# Nanobody changes at the interface with a phage tail assembly chaperone

The target was phage tail assembly chaperone protein (E, or 41 or 14) from Pseudomonadota.

Target sequence: MTMTIKLREPVQINGATVGVLHLRRPKVRDLEAIDKVAGETAKTVALIANLAEWTPDQVRELDAADFAAASKAVAEMLGNG

Starting nanobody, numbered sequentially along the chain: DVQLQASGGGSVQAGGSLRLSCVASQNISRLILYGWYRQVPGSQRERVALIMSAAIIYAGSVEGRFTISRDNAKNSIYLQMNNLKPEDSAVYYCRAQGLGVYWGQGTQVTVSS

Here is the predicted structure of the unmutated complex.
Amino acid sequence: MTMTIKLREPVQINGATVGVLHLRRPKVRDLEAIDKVAGETAKTVALIANLAEWTPDQVRELDAADFAAASKAVAEMLGNG
Amino acid sequence: DVQLQASGGGSVQAGGSLRLSCVASQNISRLILYGWYRQVPGSQRERVALIMSAAIIYAGSVEGRFTISRDNAKNSIYLQMNNLKPEDSAVYYCRAQGLGVYWGQGTQVTVSS
Repeated sequence: MTMTIKLREPVQINGATVGVLHLRRPKVRDLEAIDKVAGETAKTVALIANLAEWTPDQVRELDAADFAAASKAVAEMLGNG
Repeated sequence: DVQLQASGGGSVQAGGSLRLSCVASQNISRLILYGWYRQVPGSQRERVALIMSAAIIYAGSVEGRFTISRDNAKNSIYLQMNNLKPEDSAVYYCRAQGLGVYWGQGTQVTVSS
């Protein structure tokens, strides 16, 4: 099941305006991919990028409040266990 | 692999405060999500607070009274518990997650009327 976040501040991705972030549930391979990334924020950026199928640089363009909302959604998905 | 040591529990009167600490035995640079959970005998363990980077989530029953925080230099996670109520009495467990999930042993919190 995916989570959908309506962005307060849409972002430009390859010339298109994107107003919605879709996050799939994390798989083990997503956690493996970020295992060696240094820093909690950098890990979070990389994880969101994988789940949204965005690049990390595209995630870095999110409004800070939208990044916080995406991070909270991921924490909910990981923390329900 | 990673071991978590929780401490800071104890007995306190309603309205009082306690601060729980959770220290990782090894480098936690591979971890992304930290939390505190609690359990009353006969019930399932319930989520109290989570922290991941800048994102923090609280259970509704503790919001405004409890604060989760981290000190990366000390490999520690904290739970500041203010305005404690008898219904907060439980065994509190810290949890950390990266590729694997790690639990601390519990620390008892008892709040008397």

All structures and binding changes were computed, not measured.

## The binder loops and target residues 31–44

The first design was p.Arg30Asp/p.Tyr34Lys/p.Ala54Pro/p.Leu99Ser. In CDR1, Arg30 had grazed target Asp35 and Lys43, and Tyr34 target Glu40. Ala54 (CDR2) had no steady partner, while Leu99 (CDR3) lay against target Leu31 and Glu32. Introducing these changes raised predicted binding, and the design became the parent for subsequent changes. Lys34 formed a salt bridge with target Glu40 and Pro54 met target Phe67, whereas Asp30 and Ser99 made only light contact. Charge pairing and nonpolar packing may both have helped.

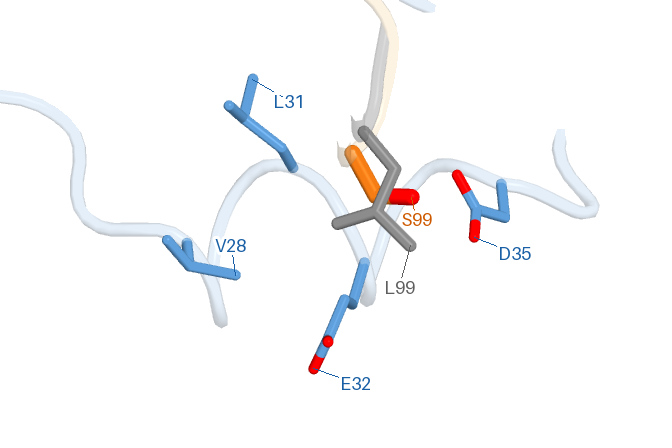
Binder p.Leu99Ser near target Val28, Leu31, Glu32 and Asp35, with the old side chain gray, the new one orange and target residues blue. Dashes in these pictures mark polar contacts in a single prediction; only those that persist from model to model count as bonds in the text.

In p.Ser53Thr/p.Ile57Trp/p.Arg95Trp/p.Gly98Met, Ser53 (CDR2) had hydrogen-bonded to target Thr41 and Thr44, and Ile57 (CDR2) had covered target Lys72, Ala75 and Glu76. In CDR3, Arg95 had bonded to the backbone of target Leu78, and Gly98 had skimmed target Leu31. Predicted affinity came out lower, so the parent stayed. Thr53 traded its Thr41 bond for one to Glu40, Trp57 lost Ala75 and Trp95 had no steady partner; any of these could have contributed.

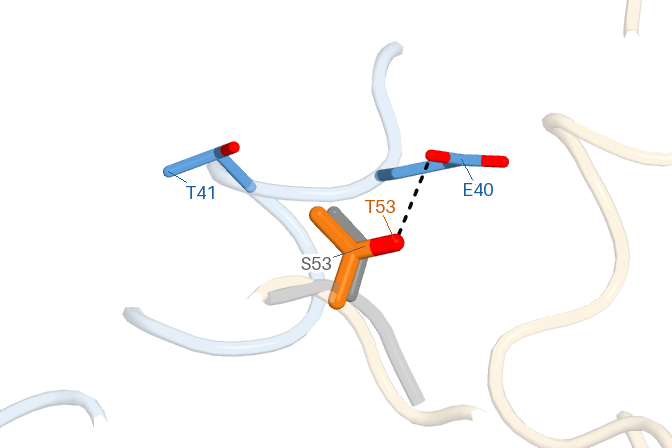
Binder p.Ser53Thr with target Glu40 and Thr41.

The single change p.Gly98Asp replaced that same glycine beside target Leu31. It was expected to strengthen the complex and was carried forward. Asp98 sat near the like-charged target Asp35, normally a liability, but binder Ser99 gained hydrogen bonds to Asp35 and contact with Leu31. The benefit was probably indirect, perhaps through the loop's shape.

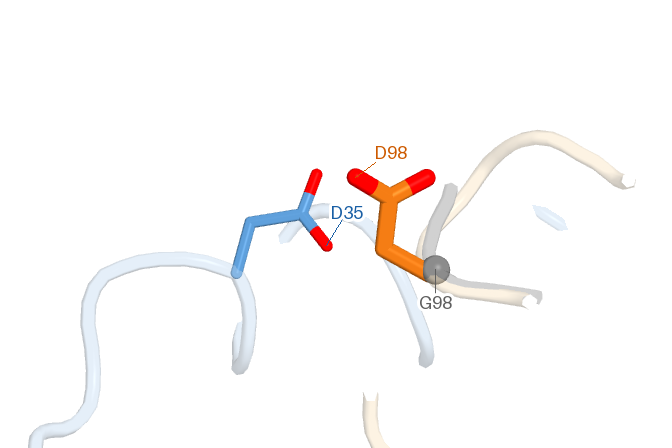
Binder p.Gly98Asp with target Asp35.

## CDR1 and CDR2 along the target helices

The change p.Ile57Leu altered the side chain lying over target Lys72, Ala75 and Glu76. Computed affinity showed no real departure from the parent, which was retained. Leucine, equally large and nonpolar, kept the same partners.

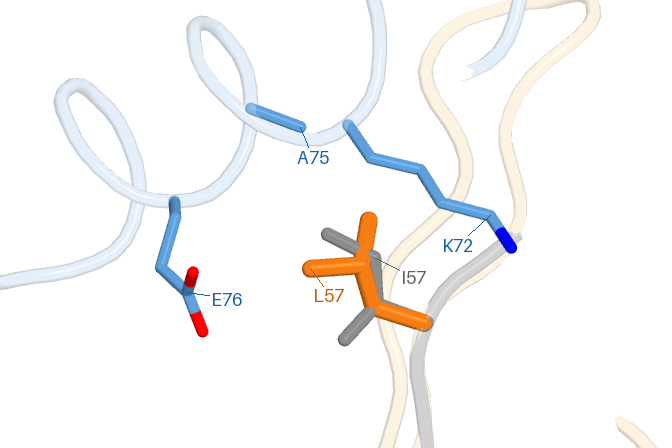
Binder p.Ile57Leu with target Lys72, Ala75 and Glu76.

Next came p.Ile28Ser/p.Ile32Glu/p.Met52His/p.Arg95Thr. Ile28 (CDR1) had no steady partner, Ile32 (CDR1) had rested on target Ile34, Lys43 and Leu47, and Met52 (CDR2) on target Ser71, Val74 and Ala75. Arg95 had held the target's Leu78 backbone. Introducing the set sharply lowered predicted binding, and it was dropped. No reliable bound arrangement emerged, possibly because polar groups faced largely nonpolar surfaces.

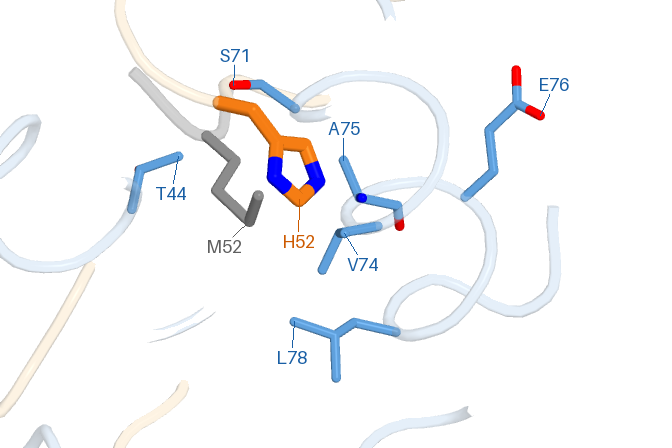
Binder p.Met52His, overlaid on the parent's pose, near target Ser71, Val74 and Ala75.

In p.Ile32Tyr/p.Pro54Arg, Ile32 had contacted target Ile34, Lys43 and Leu47, and Pro54 target Phe67. Modelled affinity turned out far lower, and the parent stood. Tyr32 reached target Leu31 and Leu78 but left Leu47, while Arg54 abandoned Phe67 and only brushed target Thr41. Both replacements may have been too bulky.

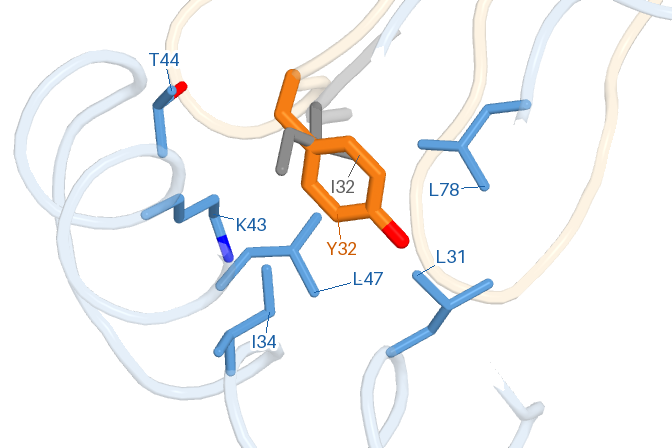
Binder p.Ile32Tyr among target Leu31, Ile34, Lys43, Leu47 and Leu78.

The change p.Pro54Leu replaced only the proline facing target Phe67. It was expected to weaken the complex and was not kept. Leu54 retained Phe67 and added target Ala68, but binder Ile32 lost target Ile34 and binder Met52 lost target Ser71. Proline's compact ring, which restricts the backbone, may have positioned the loop better.

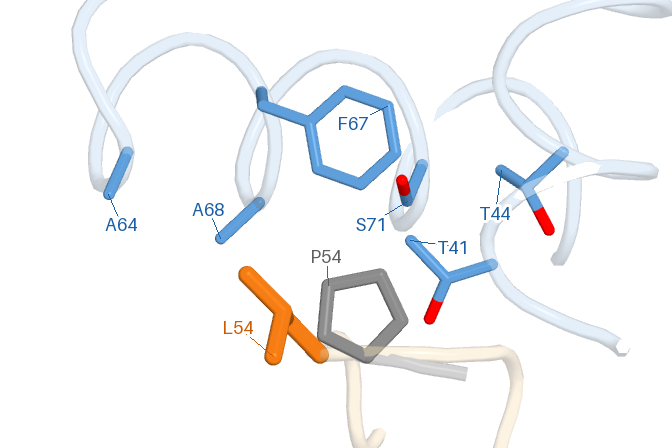
Binder p.Pro54Leu near target Phe67 and Ala68.

In p.Ile57Tyr/p.Asp98Lys, Ile57 had spanned target Lys72, Ala75 and Glu76, and Asp98 had neighbored target Asp35. Predicted affinity declined steeply from the parent, which remained. Tyr57 lost Ala75, Lys98 formed no salt bridge with Asp35, and binder Ser99 lost target Leu31 and Glu32. Opposite charges evidently did not guarantee pairing.

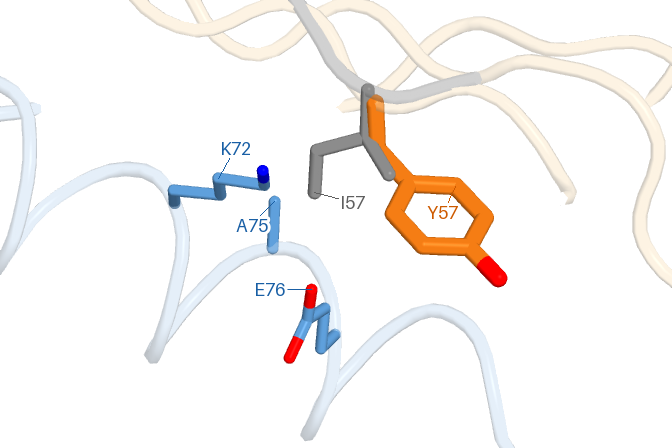
Binder p.Ile57Tyr with target Lys72, Ala75 and Glu76.

The design p.Ile32Ala/p.Leu50Val/p.Met52Phe/p.Ile57Gly changed Ile32, at target Ile34, Lys43 and Leu47, and the CDR2 residues facing target Ala75, of which Leu50 had touched it only lightly. Introducing these changes greatly reduced predicted binding, and none was kept. The binder's placement was uncertain; shortened side chains may have left gaps, or phenylalanine may have crowded the helix.

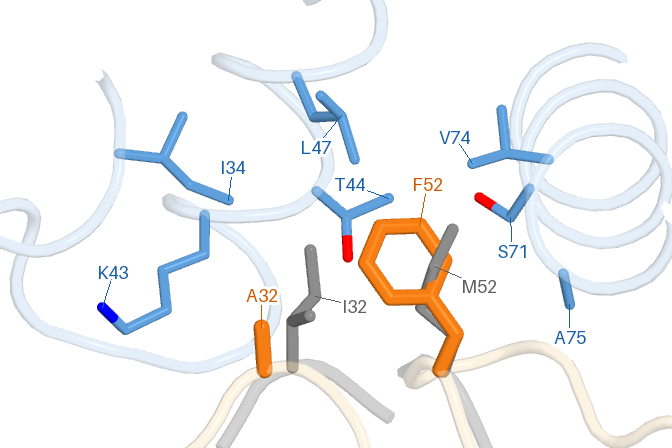
Binder p.Met52Phe and p.Ile32Ala near target Ile34, Leu47, Val74 and Ala75.

In p.Ala55Phe/p.Ser99Asp, Ala55 (CDR2) had sat against target Ser71 and Lys72, and Ser99 had hydrogen-bonded to target Asp35. Computed affinity was much lower, so the parent stayed. Phe55 shifted toward target Phe67 and Ala68, and binder Ile57 lost target Ala75 and Glu76. Asp99 lost the hydrogen bonds and faced the acidic target Glu32 and Asp35, suggesting repulsion.

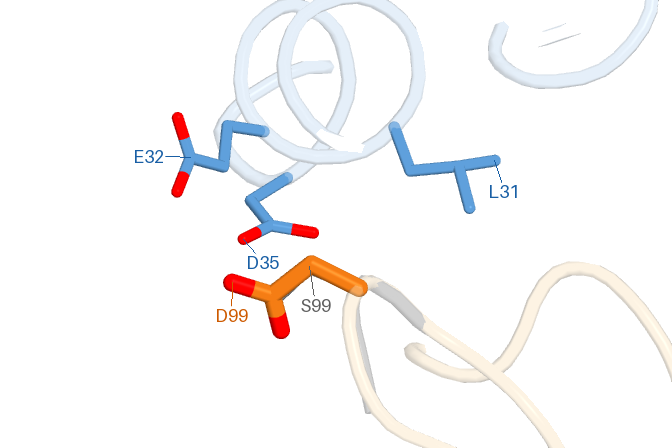
Binder p.Ser99Asp with target Leu31, Glu32 and Asp35.

The pair p.Met52Leu/p.Ile57Val replaced the contacts with target Ser71, Val74 and Ala75 (Met52) and target Lys72, Ala75 and Glu76 (Ile57). It was expected to strengthen the complex and became the parent. Leu52 kept methionine's partners and added target Thr44. Val57 gave up Ala75, which binder Leu50 now engaged. The shorter side chains may have allowed a closer fit, although their effects were not separated.

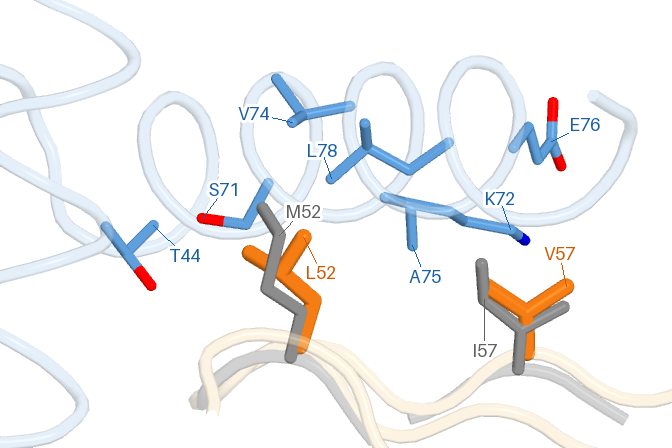
Binder p.Met52Leu and p.Ile57Val with target Thr44, Ser71, Lys72, Val74, Ala75 and Glu76.

The change p.Ser53Gly removed a serine that had a backbone hydrogen bond with target Thr44. Modelled affinity stayed about level with the parent, which was retained. The bond disappeared, but binder Ile32 gained Thr44 and binder Pro54 gained target Ala68 and Ser71, perhaps compensating.

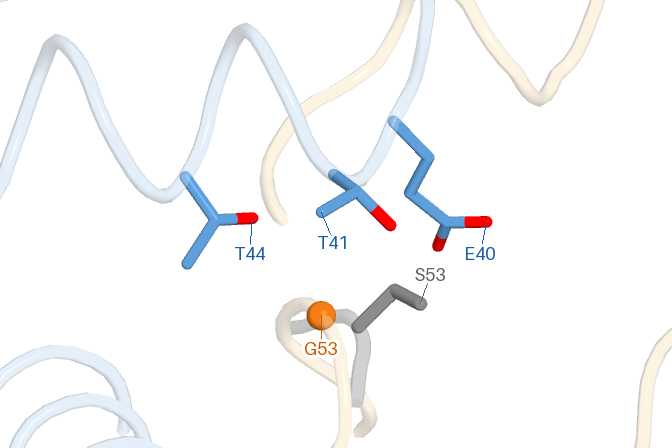
Binder p.Ser53Gly with target Glu40, Thr41 and Thr44.

## The surface around target Ala75 and Leu78

In p.Leu50Asp/p.Leu52Val/p.Ala55Met/p.Asp98Trp, Leu50, Leu52 and Ala55 had lined the target helix between Ser71 and Ala75, and Asp98 had been near target Asp35. Introducing them cut predicted binding severely, and they were discarded. No dependable complex was obtained, leaving the cause open, although a carboxylate beside Ala75 was a plausible cost.

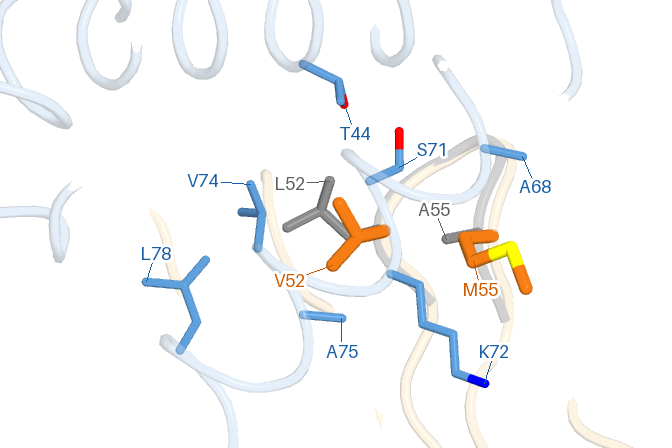
Binder p.Leu52Val and p.Ala55Met near target Thr44, Ser71, Lys72, Val74 and Ala75.

In p.Asp30Asn/p.Leu33Tyr/p.Pro54Lys/p.Gln97Ile, Leu33 (CDR1) had rested on target Ala75 and Leu78, and Pro54 on target Phe67. Asp30 had grazed target Lys43, and Gln97 (CDR3) target Leu31 and Leu78. Predicted affinity proved far lower, and the parent stood. The pose was unresolved; larger, more polar residues at binder positions 33 and 54 may have disrupted packing.

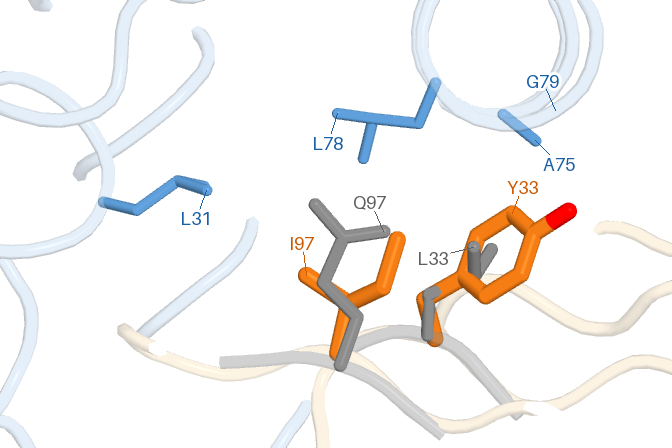
Binder p.Leu33Tyr and p.Gln97Ile near target Leu31, Ala75, Leu78 and Gly79.

In p.Ser29Ala/p.Leu33Met/p.Leu50Arg/p.Ser99Phe, Ser29 (CDR1) had skimmed target Gly39, Glu40 and Lys43, Leu33 and Leu50 had shared target Ala75, and Ser99 had bonded to target Asp35. The set was expected to weaken the complex greatly and was dropped. Ala29 and Met33 kept their partners, and Arg50 gained a salt bridge with target Glu76. That apparently did not offset the loss of hydrogen bonds from binder positions 99 and 95.

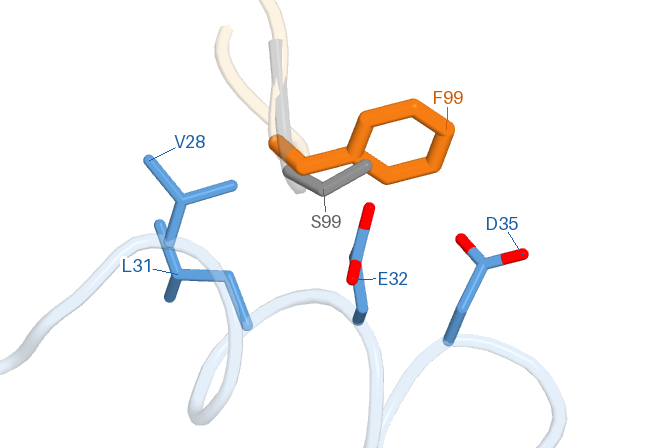
Binder p.Ser99Phe with target Val28, Leu31, Glu32 and Asp35.

In p.Leu33Gly/p.Ala55Thr, Leu33 had covered target Ala75 and Leu78, and Ala55 target Ser71 and Lys72. Computed affinity fell far below that of the parent, which remained. Thr55 preserved its contacts, but Gly33 had no steady partner and binder Ile32 lost target Ile34 and Leu47. Removing leucine probably loosened the nonpolar center.

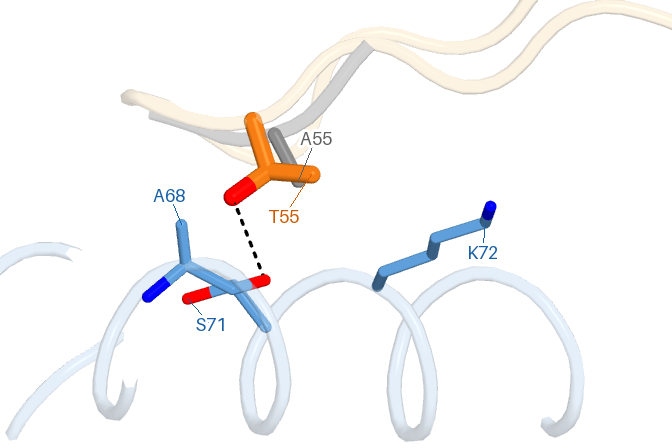
Binder p.Ala55Thr with target Ala68, Ser71 and Lys72.

In p.Leu52Ser/p.Ser53Arg, Leu52 had bridged target Thr44, Ser71, Val74 and Ala75, and Ser53 had bonded to Thr44. Introducing the pair lowered predicted binding substantially, so it was not kept. Arg53 preserved the backbone bond, but Ser52 made only slight contact, probably being too small and polar for the site.

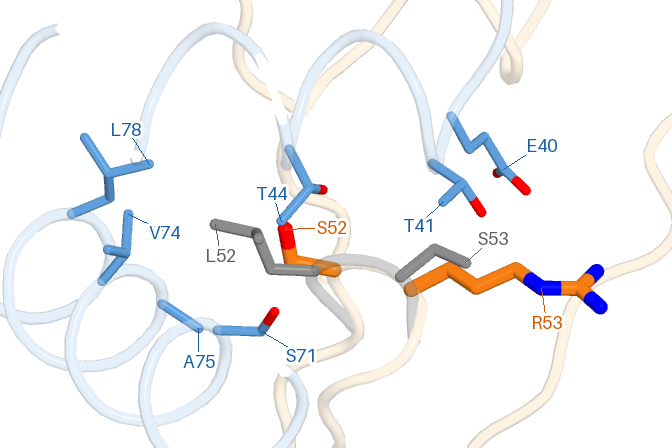
Binder p.Leu52Ser and p.Ser53Arg near target Thr44, Ser71, Val74 and Ala75.

The design p.Leu50Phe/p.Leu52Arg/p.Pro54Lys/p.Asp98Glu replaced both CDR2 leucines at target Ala75, the proline at target Phe67 and the aspartate near target Asp35. Modelled affinity was much lower, and the parent stayed. No trustworthy binding mode appeared, possibly because long, charged side chains replaced nonpolar contacts.

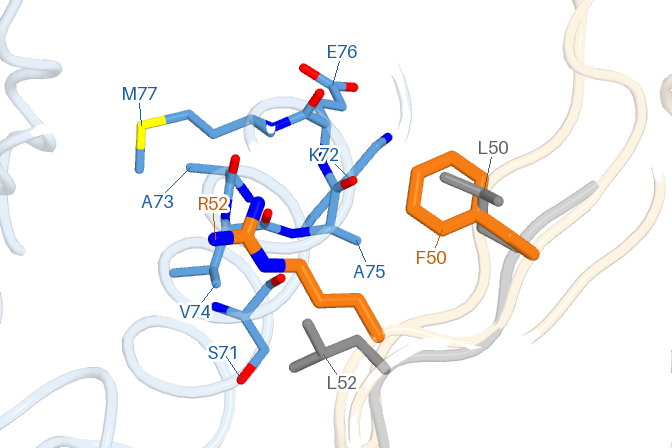
Binder p.Leu52Arg and p.Leu50Phe, overlaid on the parent's pose, beside target Ser71 through Met77.

In p.Ile32Phe/p.Leu52Ile, Ile32 had contacted target Ile34, Lys43 and Leu47, and Leu52 target Thr44, Ser71, Val74 and Ala75. The pair was expected to weaken the complex greatly and was discarded. Phe32 spread onto target Thr44, Val74 and Leu78, while Ile52 lost Thr44 and Ser71 and binder Leu33 lost target Ala75. Shape apparently mattered even among nonpolar residues.

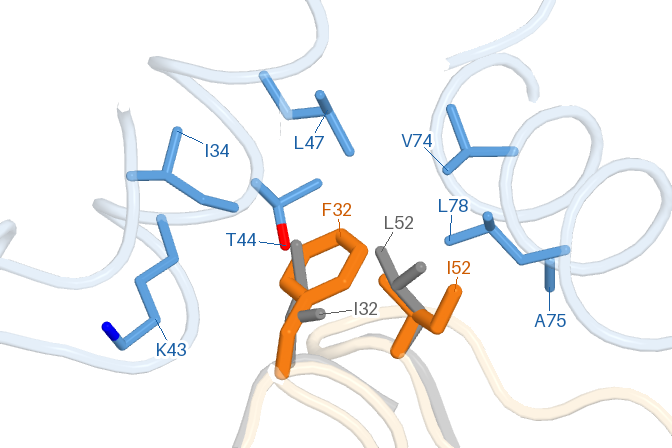
Binder p.Ile32Phe and p.Leu52Ile among target Ile34, Thr44, Leu47, Val74, Ala75 and Leu78.

## What the target wants from a binder

The best design carried p.Arg30Asp/p.Tyr34Lys/p.Met52Leu/p.Ala54Pro/p.Ile57Val/p.Gly98Asp/p.Leu99Ser. It had a confidently modelled interface and was predicted to bind far better than the starting nanobody.

Final sequence: DVQLQASGGGSVQAGGSLRLSCVASQNISDLILKGWYRQVPGSQRERVALILSPAIVYAGSVEGRFTISRDNAKNSIYLQMNNLKPEDSAVYYCRAQDSGVYWGQGTQVTVSS

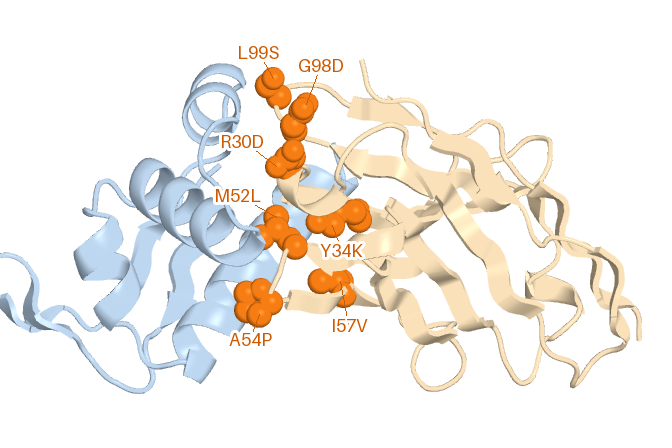
The final complex, with the target pale blue, the binder pale orange and side chains differing from the start as orange spheres.

The predictions favored a medium-sized aliphatic center: binder Ile32 against target Ile34 and Leu47, and binder Leu33, Leu50 and Leu52 around target Val74, Ala75 and Leu78. Beside it, they favored binder Pro54 at target Phe67, a small residue at binder position 55 and an aliphatic one at 57. Binder position 53 tolerated glycine.

Around this center, the favored design paired binder Lys34 and framework Arg70 with target Glu40, and bonded binder Tyr37 and Arg95 to the target backbone at Leu78–Gly79. Binder Ser99 hydrogen-bonded to target Asp35, apparently helped by binder Asp98.

The predictions disfavored designs with aromatic, charged or very small replacements in the center, bulky residues at binder positions 54, 55 or 57, or an acid at 99. Most of these changes were tried only in combination, so their individual costs remained uncertain.